Designing a nanobody against a lipoyl-binding domain

The target is a lipoyl-binding domain-containing protein from Leptospiraceae.

Target sequence: MKPKSGIFELITPDLGDTDKIELVHWNSKLGDSVSPGQEILELVTDKACFPMESPVKGKLTQIIKEKGSIVRKGDVLGILELFESE

Starting nanobody (both chains are numbered sequentially): QVQLQESGGGLVQAGDSLRLSCTTSGSSVSLYAMGWFRQAPGEEREFGASIIGGGRTDYADSVKGRFTISRDNAKNTVYLQMNSLKAEDTAVYYCAAARLYFRRNRGIFDYWGQGTQVTVSS

In silico complex, binder last:
Amino acid sequence: MKPKSGIFELITPDLGDTDKIELVHWNSKLGDSVSPGQEILELVTDKACFPMESPVKGKLTQIIKEKGSIVRKGDVLGILELFESE
Amino acid sequence: QVQLQESGGGLVQAGDSLRLSCTTSGSSVSLYAMGWFRQAPGEEREFGASIIGGGRTDYADSVKGRFTISRDNAKNTVYLQMNSLKAEDTAVYYCAAARLYFRRNRGIFDYWGQGTQVTVSS
């Protein structure tokens, strides 16, 4: 059976004890391909700045939380479409 | 969601080698940043190593050159090859997985295994 393209949810991680998490920047635009280790977005808390990298190769097909959004652990930030595995 | 099960721990002598395995289920290992952490008694959990897509790796200074993280996507397994083991490597070793990788803090990991004990006697 040939694997199909999958959907990969970019999910807000647990950034510890913080008042709020703001998504301050998307480094990629809709339709962009991303590589593993590529910074794709940046989250900020009262304690630190978190430039987040994709662990996978994919295409950014949806932005669910836009720049300026306040987000919580578990919120879906965006969607990557995965490339078919080799 | 992804479930992680470590194996391969045990009692070894200083200078020995040991290979830990972490098998993923419920999801493919290739979809995550994967890492190994360890915790000695009375200490906080400590980063050991991580691997992401494309085979990129990172290591804590205390293990660099001695430990090697690797991944076999076909077997849904991540390995930690531990060479030249020292008594200070004695700890419970945890496999961890993350959807997003944060290199500055060596990843922020949301999914954890139960741990496997490694004891290195002198």

Every structure and binding outcome here is a prediction drawn from a modeled interface, not a measurement.

Design 1. The starting nanobody is the first incumbent. Its R56 hydrogen-bonds to the backbone of target P36, R103 forms a salt bridge with target E53, and R104 rests on target P51. Could R56T, R103D and R104N tighten its hold? Result: No, the predicted hold is far looser. No reliable pose emerges. Placing an aspartate where arginine paired with a glutamate plausibly turns attraction into repulsion.

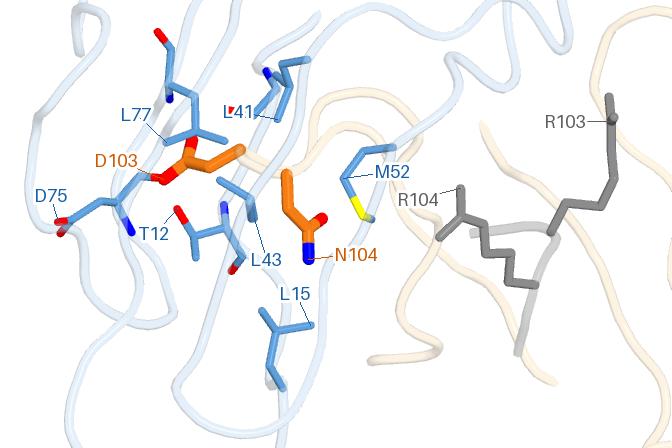
R103D and R104N overlaid on the earlier pose near target L41, L43 and M52, with old side chains gray, new ones orange and target residues blue. Each close-up shows one of several predicted models, with close polar atoms joined by dashes; the discussion ignores those that don't recur across predictions.

Design 2. Binder L31 and R99 lie against target F8, Y101 makes a backbone hydrogen bond with target E53, and I108 meets target P13 and F50. Is a variant with L31N, R99K, Y101R and I108M going to bind worse? Result: Yes, far worse in the prediction. Its placement is uncertain. Polar asparagine may be a poor neighbor for the F8 ring, though any of the edits could contribute.

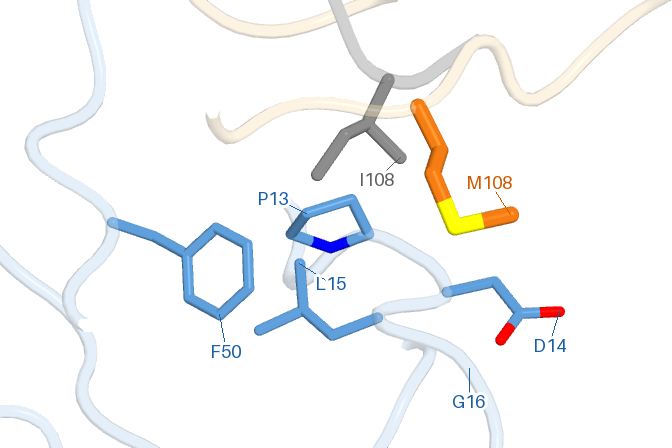
I108M overlaid on the earlier pose, with target P13, L15 and F50.

Design 3. Binder S30 grazes target V56, G53 bonds backbone to backbone with target P55, L100 contacts target M52, and R103 pairs with target E53. What do S30H, G53T, L100I and R103H do to affinity? Result: They lower predicted affinity sharply. The model cannot settle on a pose. Histidine is shorter than arginine and mostly uncharged, so the salt bridge is probably lost.

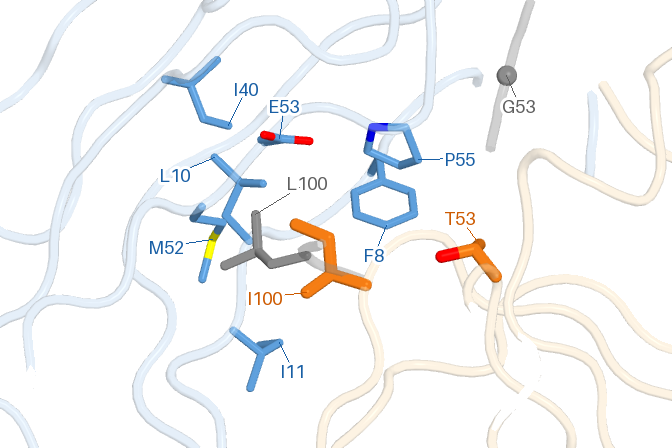
L100I and G53T, with target I40, M52 and P55.

Design 4. Binder L31 contacts target F8, R103 pairs with target E53, and D110 touches target P13 while hydrogen-bonding to the D14 backbone. Would L31I, R103H and D110V compromise the hold? Result: Yes, the modeled hold weakens greatly. No dependable complex results. R103H is again a suspect, but valine also lacks the side-chain hydrogen bonding of aspartate.

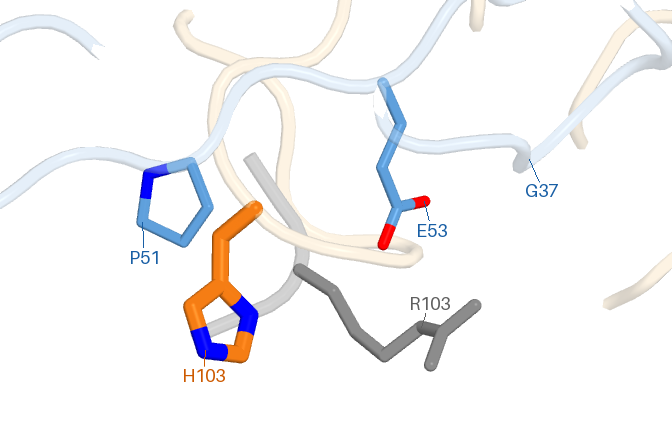
R103H overlaid on the earlier pose, with target G37, P51 and E53.

Design 5. Binder R56 bonds to the target's P36 backbone, F102 covers target F50, P51 and M52, and R104 also meets P51. Could R56M, F102E and R104I give a tighter hold? Result: No, a much looser one is predicted. The pose is unresolved. Burying a glutamate against that nonpolar stretch of strand would probably be costly.

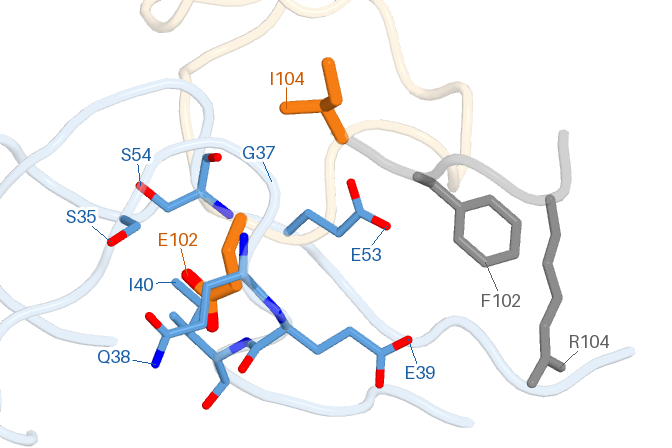
F102E and R104I overlaid on the earlier pose, with target Q38, E39 and E53.

Design 6. Binder L31 sits against target F8, G54 skims target P36, and D110 engages target P13 and D14. Will the L31A, G54L, D110S variant bind worse? Result: Yes, it is predicted to bind far worse. It has no trustworthy placement. Alanine offers F8 less surface, and leucine may strain a loop that relies on glycine's flexibility.

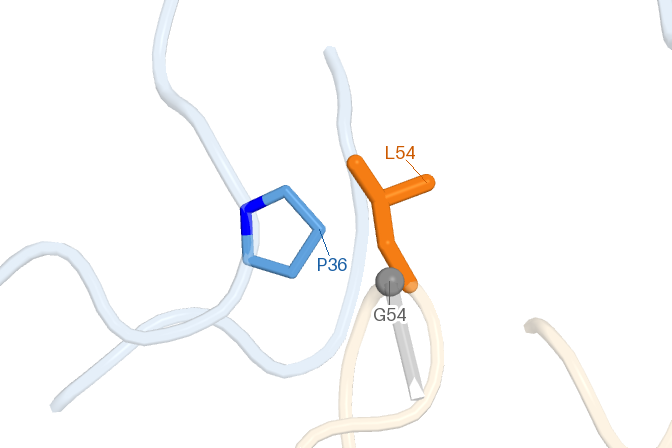
G54L overlaid on the earlier pose, beside target P36.

Design 7. Binder A33 brushes target P55, R56 bonds to the target's P36 backbone, L100 meets target M52, and F102 spans target F50 to M52. How do A33V, R56K, L100W and F102V change affinity? Result: Predicted affinity falls. The drop is clear but milder than the earlier ones. With the pose uncertain, there are no contacts to explain it.

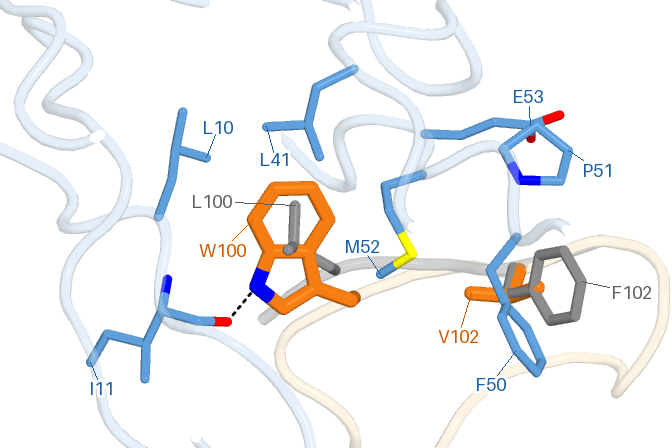
L100W and F102V, with target L10, L41, F50 and M52.

Design 8. Binder R56 reaches the target's P36 backbone, A98 grazes target P55, L100 contacts target M52, and D110 engages target P13 and D14. Are R56L, A98N, L100S and D110G likely to compromise the hold? Result: Yes, severely, according to the model. No convincing pose appears. The edits remove the side chains that hydrogen-bond to P36 and D14, and small, polar serine probably covers M52 poorly.

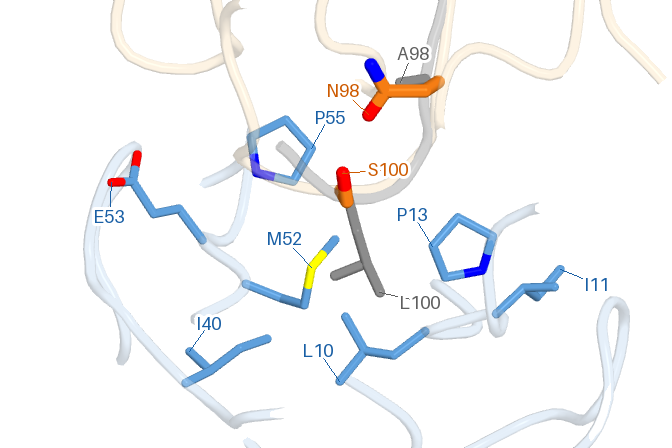
L100S and A98N overlaid on the earlier pose, with target I40, M52 and P55.

Design 9. Binder I52 lies against target P36 and P55, G53 bonds to the P55 backbone, and L100 touches target M52. Could I52F, G53F and L100W strengthen the grip? Result: No, the computed grip is far weaker. The binder cannot be placed with confidence. The new phenylalanines may crowd the close approach of CDR2 to the target's prolines.

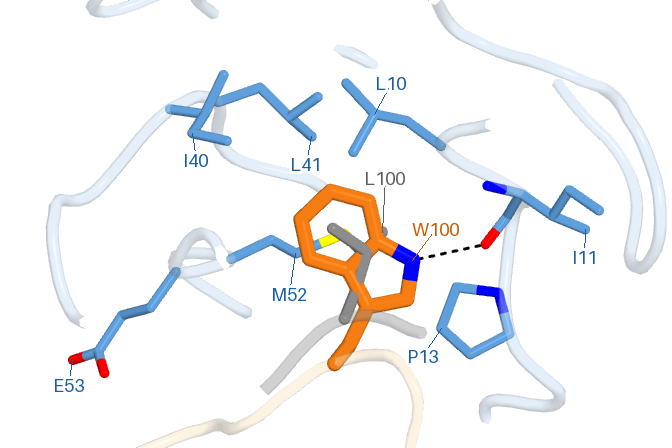
L100W, with target L10, I40, L41 and M52.

Design 10. Binder L100 contacts target M52, F102 covers target F50 to M52, N105 only skims F50, and I108 meets target P13 and F50. Is a variant with L100W, F102V, N105Y and I108L going to bind worse? Result: No, it is predicted to bind better, and it becomes the incumbent with all four edits. W100 spreads across target L10, P13, I40, L41, M52 and E53 and hydrogen-bonds to the I11 backbone. V102 keeps the old contacts, Y105 lies against F50 and bonds to the target's C49 backbone, and L108 adds target L15 and M52. Binder D110 loses its grip on P13 and D14. Tryptophan seems to fill a hydrophobic patch that leucine only edged. Yet design 7 also had L100W and F102V, so their value apparently depends on the accompanying edits.

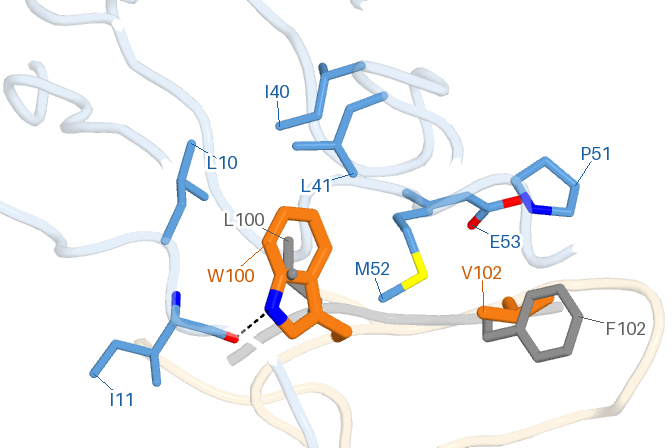
L100W and F102V, with target L10, I11, I40, L41 and M52.

Design 11. In the new incumbent, L31 contacts target F8, R56 now forms a salt bridge with target E53, Y101 bonds to the E53 backbone, and Y105 engages target C49 and F50. What do L31N, R56Y, Y101M and Y105F do to affinity? Result: They lower it greatly in the prediction. The pose becomes unreliable. Phenylalanine lacks the hydroxyl that presumably bonds to C49, while the R56 charge and the leucine beside F8 also disappear.

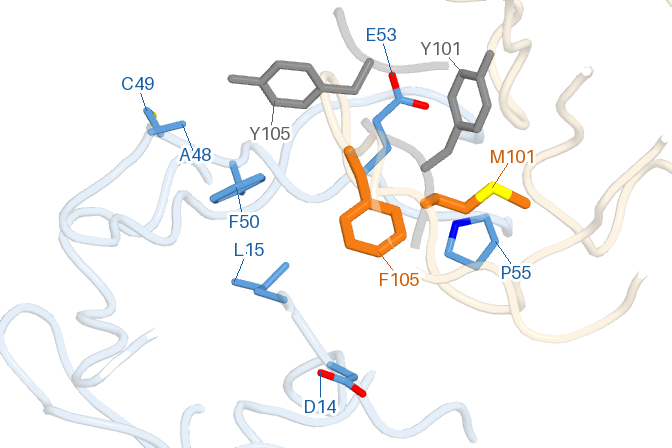
Y101M and Y105F, with target C49, F50 and E53.

Design 12. Binder S30, Y32, G54 and D110 make only glancing contact with target V56, P55, P36 and P13, respectively. Would S30Q, Y32R, G54D and D110K compromise the hold? Result: Yes, the expected hold is far looser. No pose is credible. Such light contacts do not explain the loss, which may instead reflect altered loop shapes.

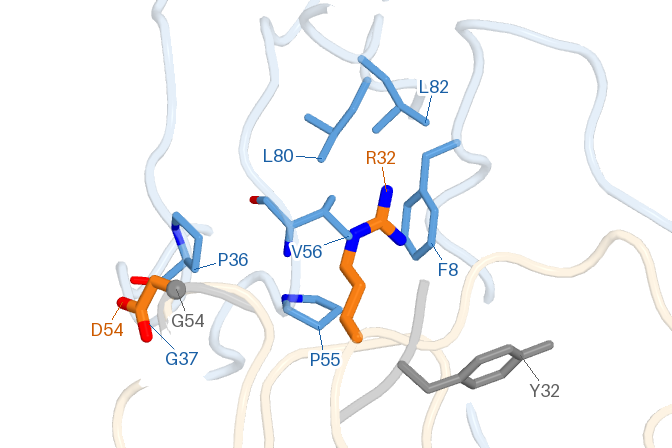
Y32R and G54D overlaid on the earlier pose, with target F8, P36 and P55.

Design 13. Binder S30 grazes target V56, G55 has no consistent partner, and R56 pairs with target E53. Could S30R, G55D and R56N give a tighter hold? Result: Yes, a tighter hold is predicted, and all three edits pass into the new incumbent. N56 hydrogen-bonds to the target's P36 backbone, R30 only brushes target P55 and V56, and D55 makes no lasting contact. Binder I52 gains target G37 and P55, and R104 regains target P51. The shorter residue at 56 may let CDR2 settle closer, although its effect is not isolated.

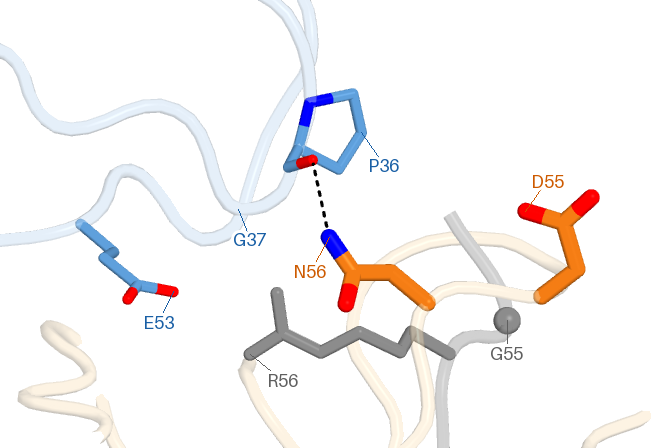
R56N and G55D, with target P36, G37 and E53.

Design 14. Binder I52 now lies across target P36, G37 and P55, A98 skims P55, and R103 pairs with target E53. Will I52E, A98F and R103K make it bind worse? Result: Yes, predicted binding is far worse. The model finds no firm pose. Lysine keeps the positive charge, so likelier causes are a glutamate pressed against prolines or crowding by phenylalanine.

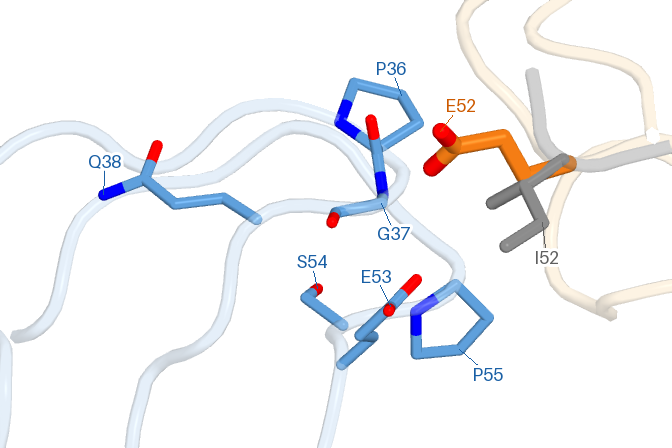
I52E overlaid on the earlier pose, with target P36, G37 and P55.

Design 15. Binder N56 bonds to the target's P36 backbone, W100 fills the patch around target I40, V102 spans target F50 to M52, and Y105 engages target C49 and F50. What happens to affinity with N56R, W100L, V102F and Y105N? Result: Computed affinity drops steeply. The pose is again in doubt. Each edit restores a starting residue, which suggests that the remaining R30, D55 and L108 cannot sustain the gains alone.

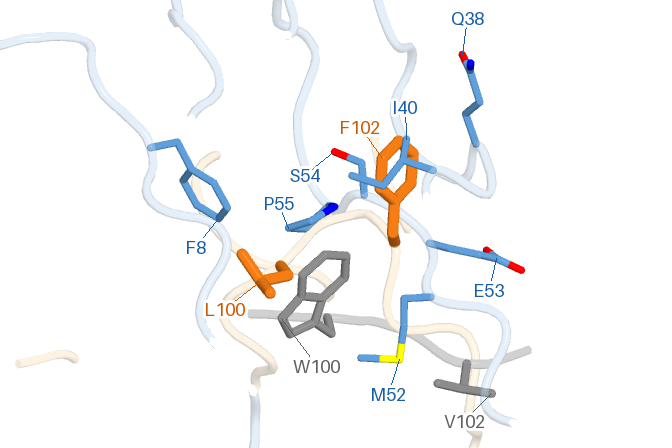
W100L and V102F overlaid on the earlier pose, with target I40, M52 and E53.

Design 16. Binder Y32 brushes target P55, I52 covers target P36, G37 and P55, and N56 bonds to the P36 backbone. Would Y32L, I52N and N56M compromise the hold? Result: Yes, the modeled hold is far weaker. L32 still brushes P55, N52 merely grazes the isoleucine's former partners, and M56 skims P36 and G37 without a hydrogen bond. Binder L108 also loses target P13 and M52, suggesting that a looser CDR2 unsettles CDR3.

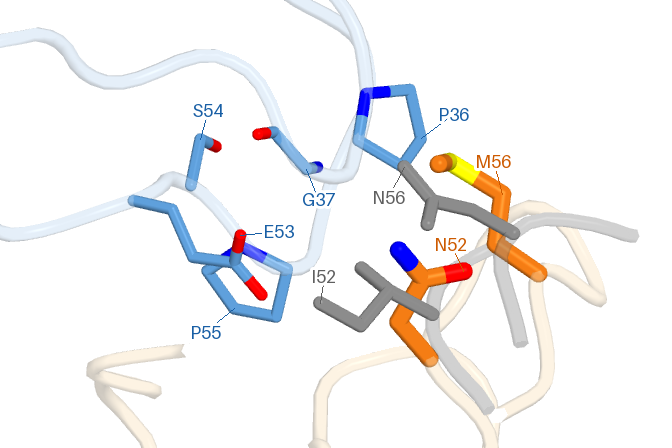
I52N and N56M, with target P36, G37 and P55.

Design 17. Binder A33 grazes target P55, R99 lies against target F8, and R104 rests on target P51. Could A33V, R99T and R104A tighten the hold? Result: No, the predicted hold stays similar, and the incumbent stands. V33 sits more fully against P55, T99 leaves F8 and just brushes P55, A104 has no steady partner, and binder V102 loses target M52. Either these arginine contacts matter little or the valine offsets their loss.

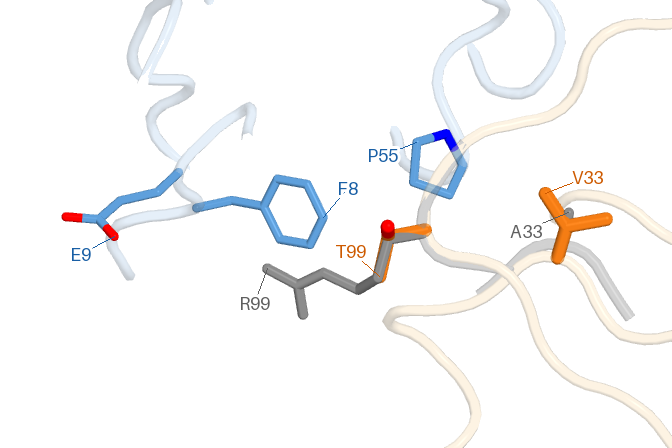
R99T and A33V, with target F8, E9 and P55.

Design 18. Binder L31 contacts target F8, N56 bonds to the target's P36 backbone, and Y105 engages target C49 and F50. Is the L31S, N56Q, Y105M variant going to bind worse? Result: Yes, far worse by prediction. S31 only skims target F8, P55, V56 and L82. Q56 keeps its hydrogen bond, while M105 keeps F50 but loses the C49 bond. Binder G53 gains a backbone bond to P55, but I52 loses target G37, and V102 and R104 lose target P51. The weakened contacts at 31 and 105 are the likeliest causes.

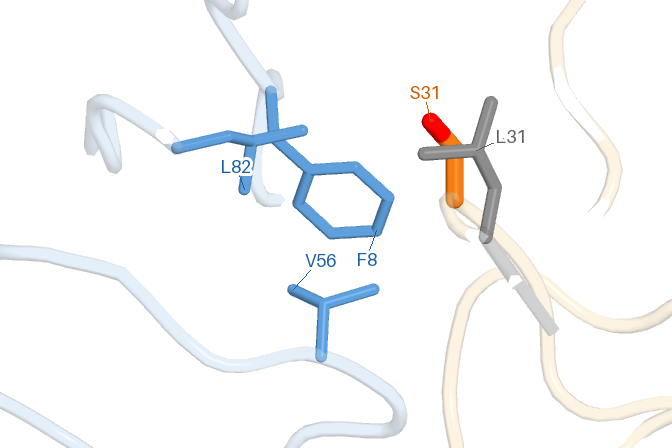
L31S, with target F8, V56 and L82.

Design 19. Binder G54 has no steady partner, N56 bonds to the target's P36 backbone, Y105 engages target C49 and F50, and L108 meets target P13, L15 and M52. What do G54E, N56R, Y105N and L108I do to affinity? Result: They lower predicted affinity greatly. E54 and N105 make no lasting contact, R56 rests on target G37 without the P36 bond, I108 retains only P13, and binder R104 loses target P51. W100 and V102 are still present, so they appear insufficient without support from the surrounding residues.

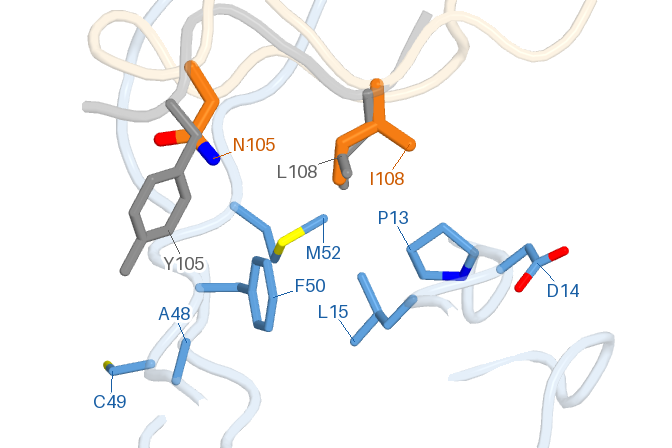
L108I and Y105N, with target P13, L15, C49 and F50.

The best overall is design 13, which carries S30R, G55D, R56N, L100W, F102V, N105Y and I108L. It is predicted to bind far better than the starting nanobody, with a confidently modeled interface.

Final sequence: QVQLQESGGGLVQAGDSLRLSCTTSGSSVRLYAMGWFRQAPGEEREFGASIIGGDNTDYADSVKGRFTISRDNAKNTVYLQMNSLKAEDTAVYYCAAARWYVRRYRGLFDYWGQGTQVTVSS

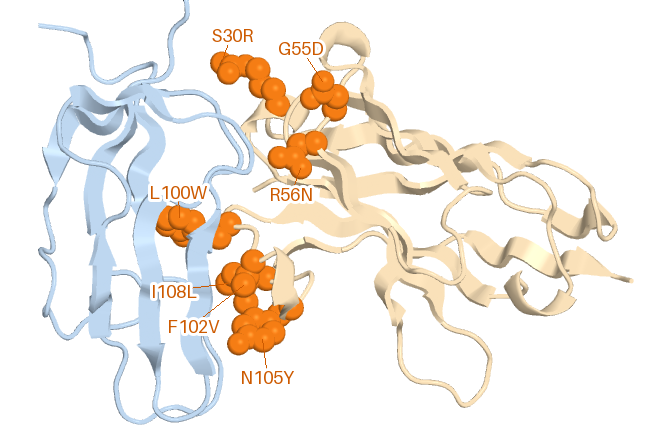
The final complex, with the target pale blue, the binder pale orange and side chains that differ from the start as orange spheres.

The predictions favor a binder whose CDR3 covers the target's hydrophobic surface and hydrogen-bonds to its exposed backbone. That means tryptophan at binder position 100 for the patch around target L10, I40, L41 and M52, compact valine at 102 along target F50 to M52, tyrosine at 105 for target C49 and F50, and leucine at 108 for target P13 and L15. Target E53 is met by the backbone of binder Y101 and the positive charge of R103. Outside CDR3, the favored residues are leucine at 31 against target F8, isoleucine at 52 against target P36 and P55, and asparagine at 56 for the P36 backbone. Binder positions 99 and 104 appear more forgiving.

The predictions disfavor small or polar replacements at binder 31 and 100, polar or bulky ones at 52, acid at 102, replacing R103 or Y105, and adding side chains at G53 or G54. Because every edit was made in a group, these preferences are inferences about combinations rather than effects established for single residues.